# Nanobody changes against a ribbon-helix-helix protein

The target is a ribbon-helix-helix domain-containing protein from Alphaproteobacteria. Its site is mostly helical, with hydrophobic side chains alongside polar and charged ones and a short adjoining loop.

Target sequence: MEKTDLICKNIRIGTHRTSMRLENEIWSALEEIAHREHCKMNAICDLVNHNRPRELSLTAAVRLFIITYFRKAATEEGHFRAGHGKLATLLNTPSNPLPATTHPEISMQDGPRAE

Starting nanobody (VHH): QVQLVESGGGLVQAGDSLRLSCAASGRTSSINSYAWFRQAPGKEREFVAAILKFLGFTYYADSVRGRFTISKDNAKNTVNLRMNSLKSEDTAIYYCAAASGGYLSNFPNPDGYDYWGQGTQVTVSS

Folding the sequences together gives this model.
């Protein structure tokens, strides 16, 4: 049995409205980005629409934007804390060993920005 | 703490192209957004275009989209506005603006920009 979790929401883009159908997790990620950036989801969707290649739909561009946003924030420490690097073992799949990666040091250099 | 100096304005004919430059100096590492605004005589200042540090995204006012291009030259620390197919209604003083912080919601609102240049006049004759 398969269920759909696509959720339809109306989003204002510039001066017009459009409807978008996205999975709940995608809506949640978009809302998280809006919170981090101190803006509304509509503003993010408008920005993404403005910058997408014409061959990509808005929903495809939003999904790609979200992946890119979080990938740029990913760190080796974060991968380690998430337990990444164990999938081949879990799948019982032979694989070449990954290059050894030392435990990432925790960086404490990001203080509050001057504003 | 940040100084912005516009250049490249002038008198041109309708249909011509013009390139404005905005030299940024000072503590520019905290700047997350640059924008161009313009103000015609007797009108309110209006948004033209923005470029964000965030993924290099750009955003344009409908009146200029397709004709104007904003870009940033990181080596020269300049923000450029290439204006093609100029019209008489593009006549205005053009201002470079910059915003610090991590907010995407500042544009197109001029109140969200912390630093402003002195402006450069663009006049498009018919």
């Amino acid at each position: 049995m398969e269920k759909t979790d696509l959720i339809c929401k109306n989003i204002r883009i510039g001066t017009h409205r459009t409807s978008m159908r996205l999975e709940n997790e995608i809506w949640s990620a978009l809302e998280e980005i809006a919170h981090r950036e101190h803006c509304k989801m509509n503003a993010i969707c408008d920005l993404v629409n403005h910058n997408r290649p014409r061959e990509l739909s808005l929903t495809a561009a939003v999904r790609l934007f979200i992946i890119t946003y979080f990938r740029k924030a990913a760190t080796e420490e974060g991968h380690f804390r998430a337990g990444h690097g164990k999938l081949a073992t879990l799948l019982n799949t032979p694989s070449n060993p990954l290059p050894a990666t030392t435990h990432p040091e925790i960086s404490m250099q990001d203080g509050p920005r001057a504003e | 703490q940040v100084q912005l100096v516009e250049s490249g304005g002038g008198l041109v004919q309708a249909g011509d192209s013009l390139r404005l430059s905005c030299a940024a100096s000072g503590r520019t590492s905290s700047i997350n957004s640059y924008a161009w605004f313009r103000q015609a005589p007797g009108k309110e200042r209006e948004f033209v275009a923005a470029i964000l540090k965030f993924l290099g995204f750009t955003y344009y006012a409908d009146s200029v989209r397709g004709r104007f291009t904003i870009s940033k030259d990181n080596a020269k620390n300049t923000v450029n506005l290439r204006m093609n197919s100029l019209k008489s209604e593009d006549t205005a003083i053009y201002y470079c603006a910059a915003a610090s912080g991590g907010y995407l919601s500042n544009f197109p609102n001029p109140d969200g920009y912390d630093y402003w240049g002195q402006g450069t006049q663009v006049t498009v004759s018919s």

Numbering runs sequentially along each chain, without an antibody scheme. All structures were computed, and each effect came from comparing predicted interfaces, with nothing measured. Each mutant was built on and compared with the template, the best design up to that point.

## S105E

Upon S105E in CDR3, the complex was predicted to form less readily. Serine had hydrogen-bonded to the backbone of target H38 and rested on C39. The longer glutamate instead bonded to the backbone of K40 and touched K40 and A43. Binder F54 gained target E37, but binder L55 lost T68 and Y103 lost H38, suggesting that the small serine seated the nanobody better.

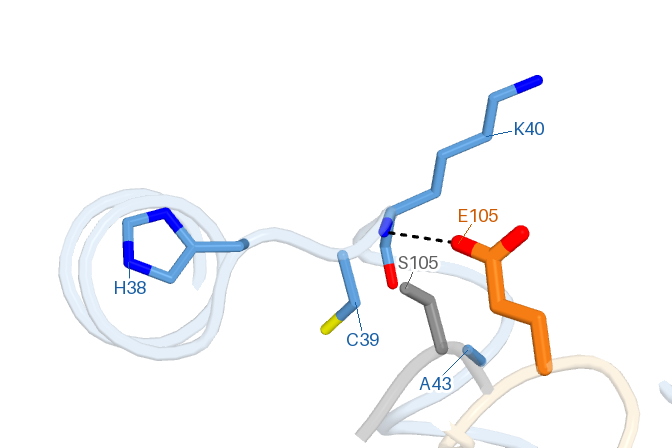
S105E near target H38, C39, K40 and A43, with the old side chain gray, the new one orange and target residues blue. Each close-up shows one of several predicted models, with close polar atoms joined by dashes; the description keeps to bonds found in a majority of the models.

## L52W + Y59S

L52W + Y59S in CDR2 likely made a far looser binder. Leucine had packed against target L47, while tyrosine had hydrogen-bonded to D46 and lain against D46 and H50. The mutant could not be placed reliably. Tryptophan's bulk or the loss of tyrosine's reach could have been responsible.

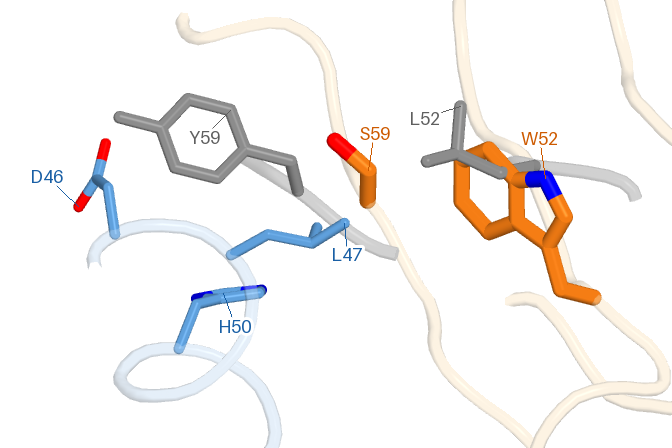
L52W + Y59S beside target D46, L47 and H50.

## Y103F + L104R

With Y103F + L104R in CDR3, the nanobody was expected to bind worse. Residue 103 moved from target H38 to C39 and L47, a reasonable setting for phenylalanine. Arginine gave up leucine's packing on target E37 and C39 and found no lasting partner, despite the nearby acid. Binder F54 gained E37 and L55 lost T68. The two changes could not be judged separately.

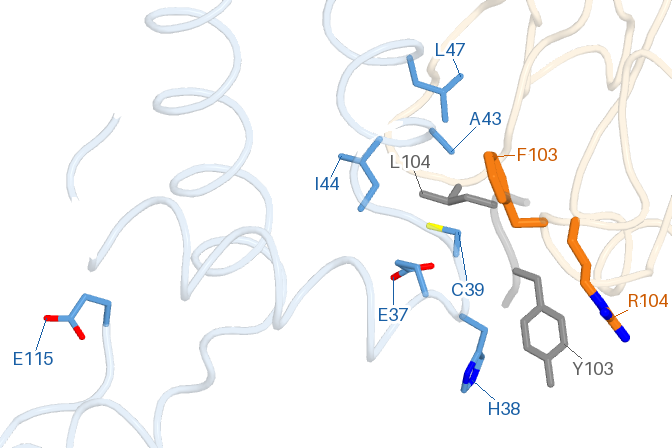
Y103F + L104R with target E37, H38, C39 and L47 among the residues drawn.

## L52Y + Y59H

Upon L52Y + Y59H, the modelled complex formed less readily. No dependable pose emerged, so the fate of the old contacts with target L47, D46 and H50 was unknown. The shorter histidine may have missed D46, or the new hydroxyl at 52 may have suited hydrophobic L47 poorly.

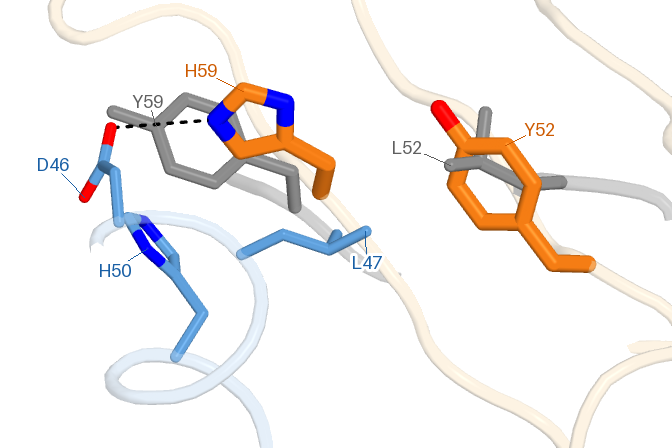
L52Y + Y59H near target D46, L47 and H50.

## F54L + L55M

F54L + L55M in CDR2 made a tighter binder in the prediction, and this mutant became the template. Leucine kept phenylalanine's packing on target F65 and Y69. Residue 55, previously against target T68 and K72, now lay on F65, T68 and Y69. Flexible methionine beside a smaller neighbour may have fitted this aromatic patch more closely, though neither change was tested alone.

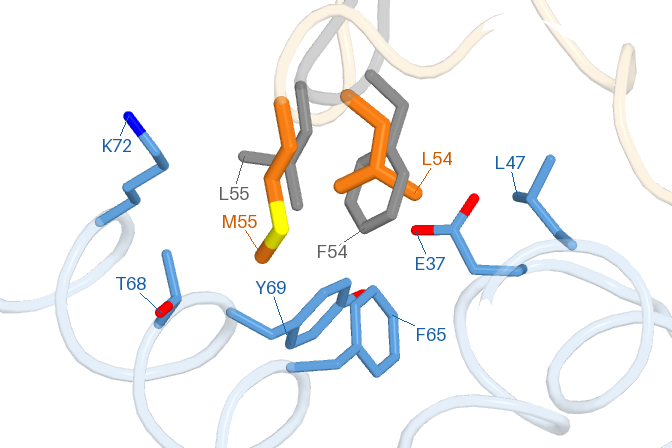
F54L + L55M with surrounding target residues, including F65, T68, Y69 and K72.

## L54V + M55T + Y59R

With L54V + M55T + Y59R in place, predicted binding was far worse, and no pose could be trusted. Short, branched valine and threonine may have failed to cover target F65 and Y69 as leucine and methionine had. Arginine also removed the ring that had lain along target D46, L47 and H50.

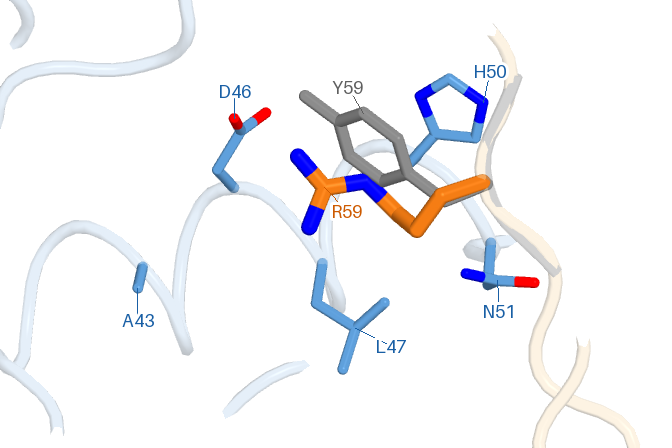
Y59R near target D46, L47 and H50, with the mutant laid onto the template's pose.

## F57H + L104M

Upon F57H + L104M, the complex was computed to form much less readily, with no reliable placement. Binder F57 in CDR2 had packed against target L47, N51 and F65, and L104 against E37 and C39. Putting polar histidine in a largely hydrophobic spot seemed the likelier cause, since methionine resembles leucine, but this was an inference.

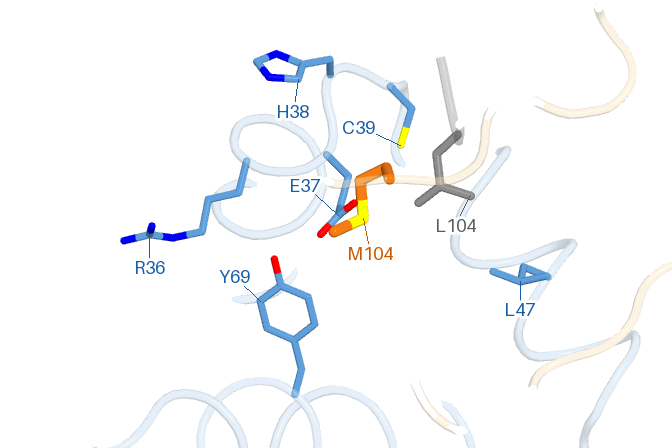
L104M near target E37, H38 and C39, with the mutant superposed on the template's pose.

## L54Y + T58G

L54Y + T58G in CDR2 likely loosened binding greatly and left the pose uncertain. Leucine had sat on target F65 and Y69, where phenylalanine had also fitted, so a ring alone was an unlikely obstacle. Tyrosine's hydroxyl may have been unwelcome, or glycine may have slackened the backbone where threonine had hydrogen-bonded to target N51.

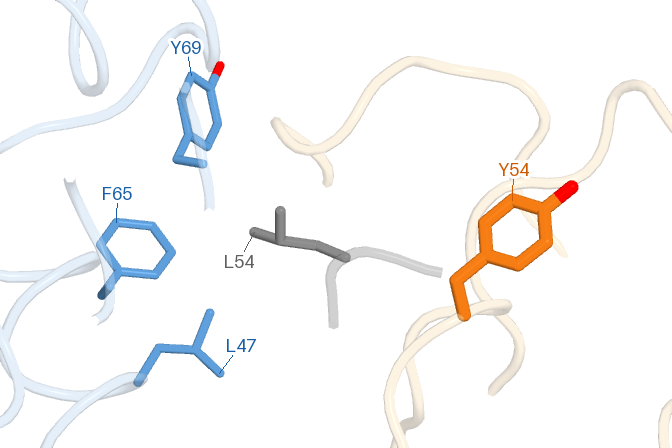
L54Y beside target L47, F65 and Y69, with the mutant placed on the template's pose.

## L52I + Y59R + L104F

With L52I + Y59R + L104F, the nanobody was predicted to bind far worse. Isoleucine kept target L47. Arginine formed a salt bridge with D46 and still touched H50, but lacked tyrosine's contact with L47. Phenylalanine kept E37 and left C39 for I44, L47 and F65. Binder F57 gained target V48, while M55 lost Y69. The new contacts may have come at the expense of the CDR2 fit.

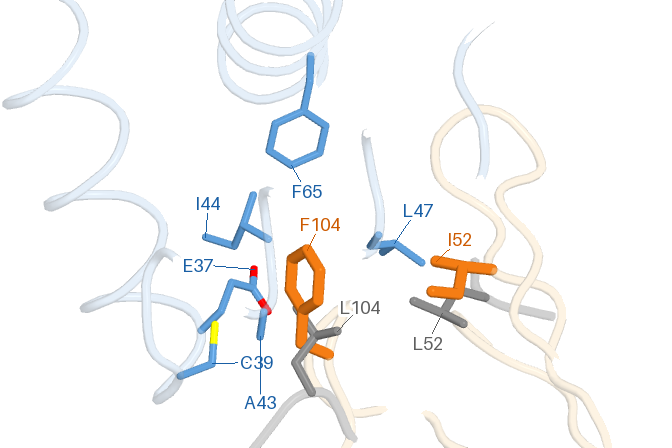
L52I + L104F among target E37, C39, A43, I44, L47 and F65.

## L52F

Upon L52F, the predicted complex formed more readily, and the mutant became the template. Both residues packed on target L47, so the flat ring presumably covered the same hydrophobic partner more fully. The earlier tryptophan and tyrosine mutants had also lost Y59, which left open whether those rings could fit.

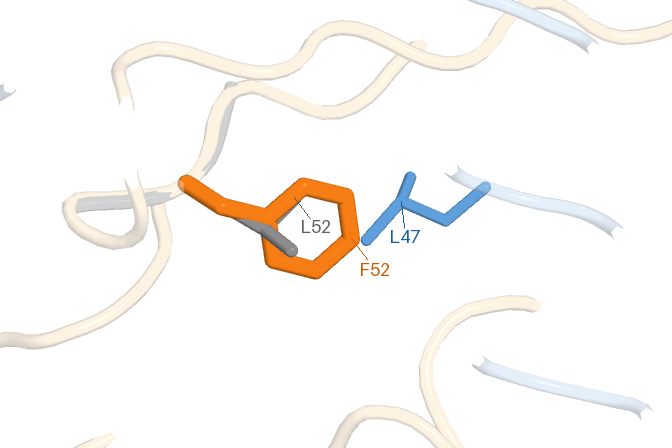
L52F beside target L47, with the old binder laid onto the new pose.

## Y103L + N109S

Y103L + N109S in CDR3 likely made the binder neither tighter nor looser, and the template was kept. Y103 had no persistent target contact in this template, whereas leucine formed a backbone-to-backbone hydrogen bond with target E37. That bond brought no clear benefit. Residue 109 had no stable partner before or after.

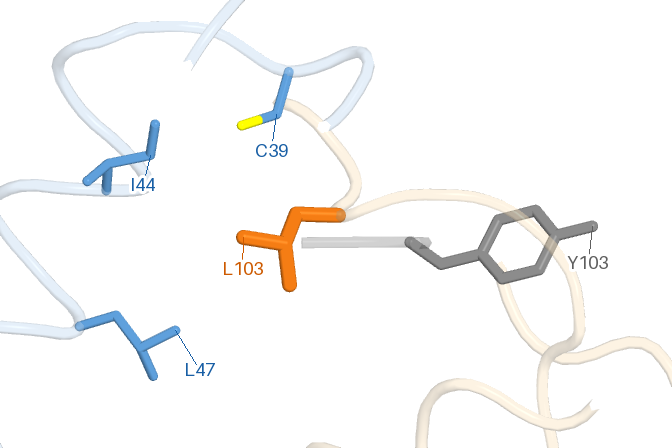
Y103L near target C39, I44 and L47.

## L104S

With L104S in place, modelled binding was about the same, and the change was not adopted. Leucine's packing on target E37 and C39 gave way to serine just grazing C39 and A43, and the pose shifted. The leucine contacts were apparently dispensable, or the shift compensated for them.

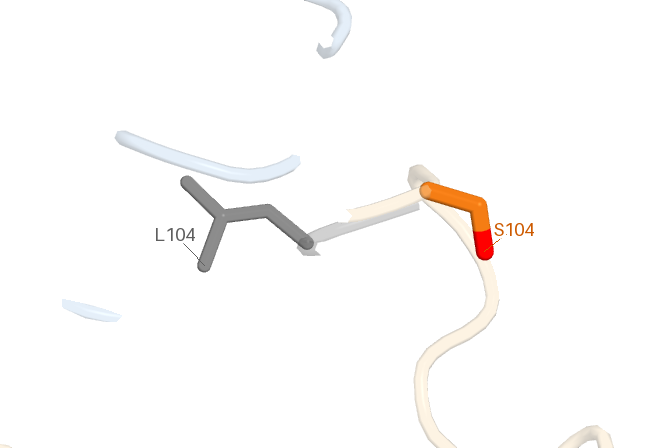
L104S with the old binder laid onto the new pose and no target residue close enough to draw.

## M55V + T58L + G102R

Upon M55V + T58L + G102R, the complex was expected to form less readily. Valine kept target F65 and T68 but exchanged Y69 for K72. Leucine retained the backbone hydrogen bond to target N51 but lost threonine's additional bond to it. In CDR3, arginine reached H38 where glycine had lacked a steady contact, and binder L54 gained E37. The losses at Y69 and N51 may have outweighed these additions.

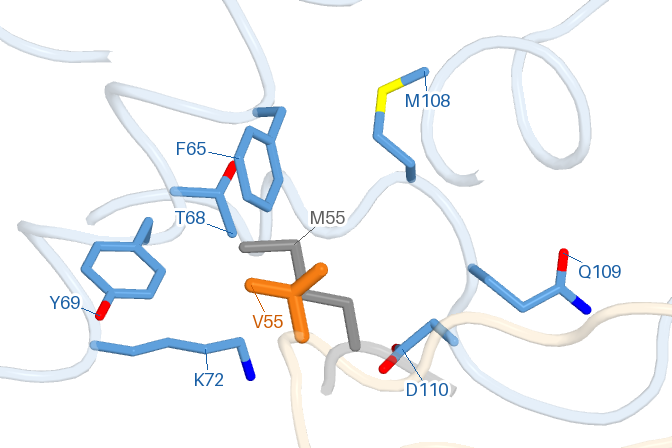
M55V with target F65, T68, Y69 and K72 among the residues drawn.

## Y103L + L104S + P108T

Y103L + L104S + P108T in CDR3 gave a tighter predicted binder, which became the template. Unlike the unengaged tyrosine, L103 bonded backbone to backbone with target E37 and packed on C39 and L47. S104 gave up E37 and C39 and only brushed A43, while residue 108 still had no steady contact. The pose shifted, bringing binder F107 onto target L47 and costing framework R65 a hydrogen bond to H50.

L104S alone and Y103L with N109S had made little difference. A smaller neighbour and removal of the rigid proline may together have let L103 settle in, but no single change could be credited.

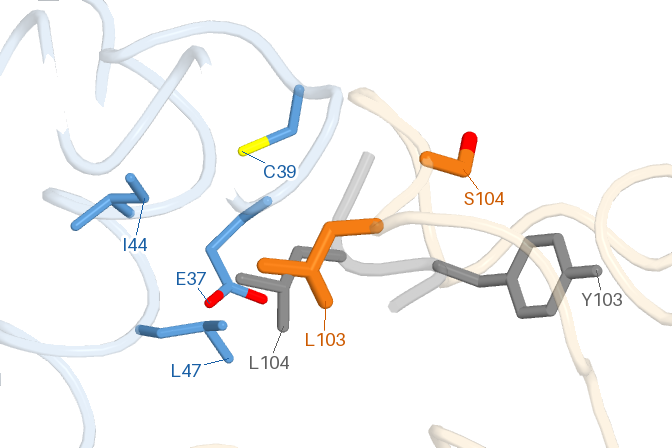
Y103L + L104S near target E37, C39, I44 and L47.

## Y59R + G102R + L103I

With Y59R + G102R + L103I, computed binding was worse. R59 made a salt bridge with target D46 and a hydrogen bond to H50, but lost tyrosine's packing on D46 and L47. R102 lay against H38, which glycine had only skimmed. Isoleucine kept C39 but lost L47 and the backbone bond to E37. The added polar contacts apparently did not make up for these losses.

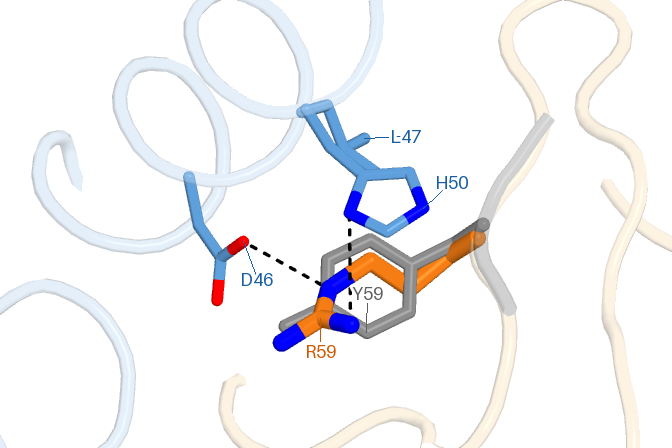
Y59R beside target D46, L47 and H50.

## S33A

Upon S33A in CDR1, the complex was predicted to form about as readily, and the template stayed. Neither side chain held a contact with the target, so the hydroxyl probably mattered little.

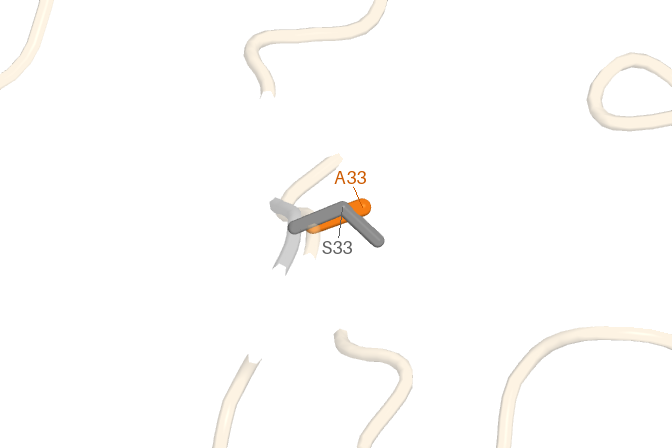
S33A, with no target residue near enough to be drawn.

## The resulting design and the target's preferences

The best design carried L52F + F54L + L55M + Y103L + L104S + P108T. It was predicted to bind far better than the start, with a confidently modelled interface.

Final sequence: QVQLVESGGGLVQAGDSLRLSCAASGRTSSINSYAWFRQAPGKEREFVAAIFKLMGFTYYADSVRGRFTISKDNAKNTVNLRMNSLKSEDTAIYYCAAASGGLSSNFTNPDGYDYWGQGTQVTVSS

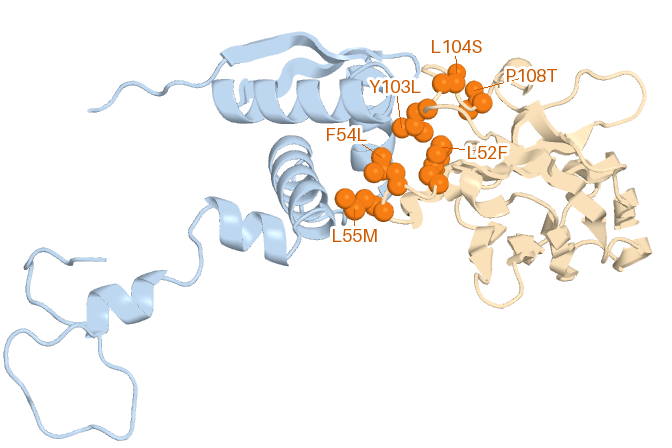
The final complex, with the target pale blue, the binder pale orange and side chains differing from the start as orange spheres.

The predictions favored hydrophobic coverage of target L47, supplied by binder F52, F57, Y59, L103 and F107. On the neighbouring patch around target F65 and Y69, they favored leucine at binder 54 paired with flexible methionine at 55. Along the polar edge, binder T58 hydrogen-bonded to target N51, Y59 to D46, and framework Y60 and R65 to H50. In CDR3, the preferred combination put leucine at 103 against target E37 and C39, small serines at 104 and 105, and threonine at 108.

The predictions disfavored glutamate at binder 105 and every mutant that replaced Y59, even when arginine formed a salt bridge. Mutants with short branched residues at 54 or 55, histidine at 57, a replacement for T58, or arginine at 102 or 104 also fared worse. Apart from S105E, these changes always came with others, so they are cautions rather than individually established penalties.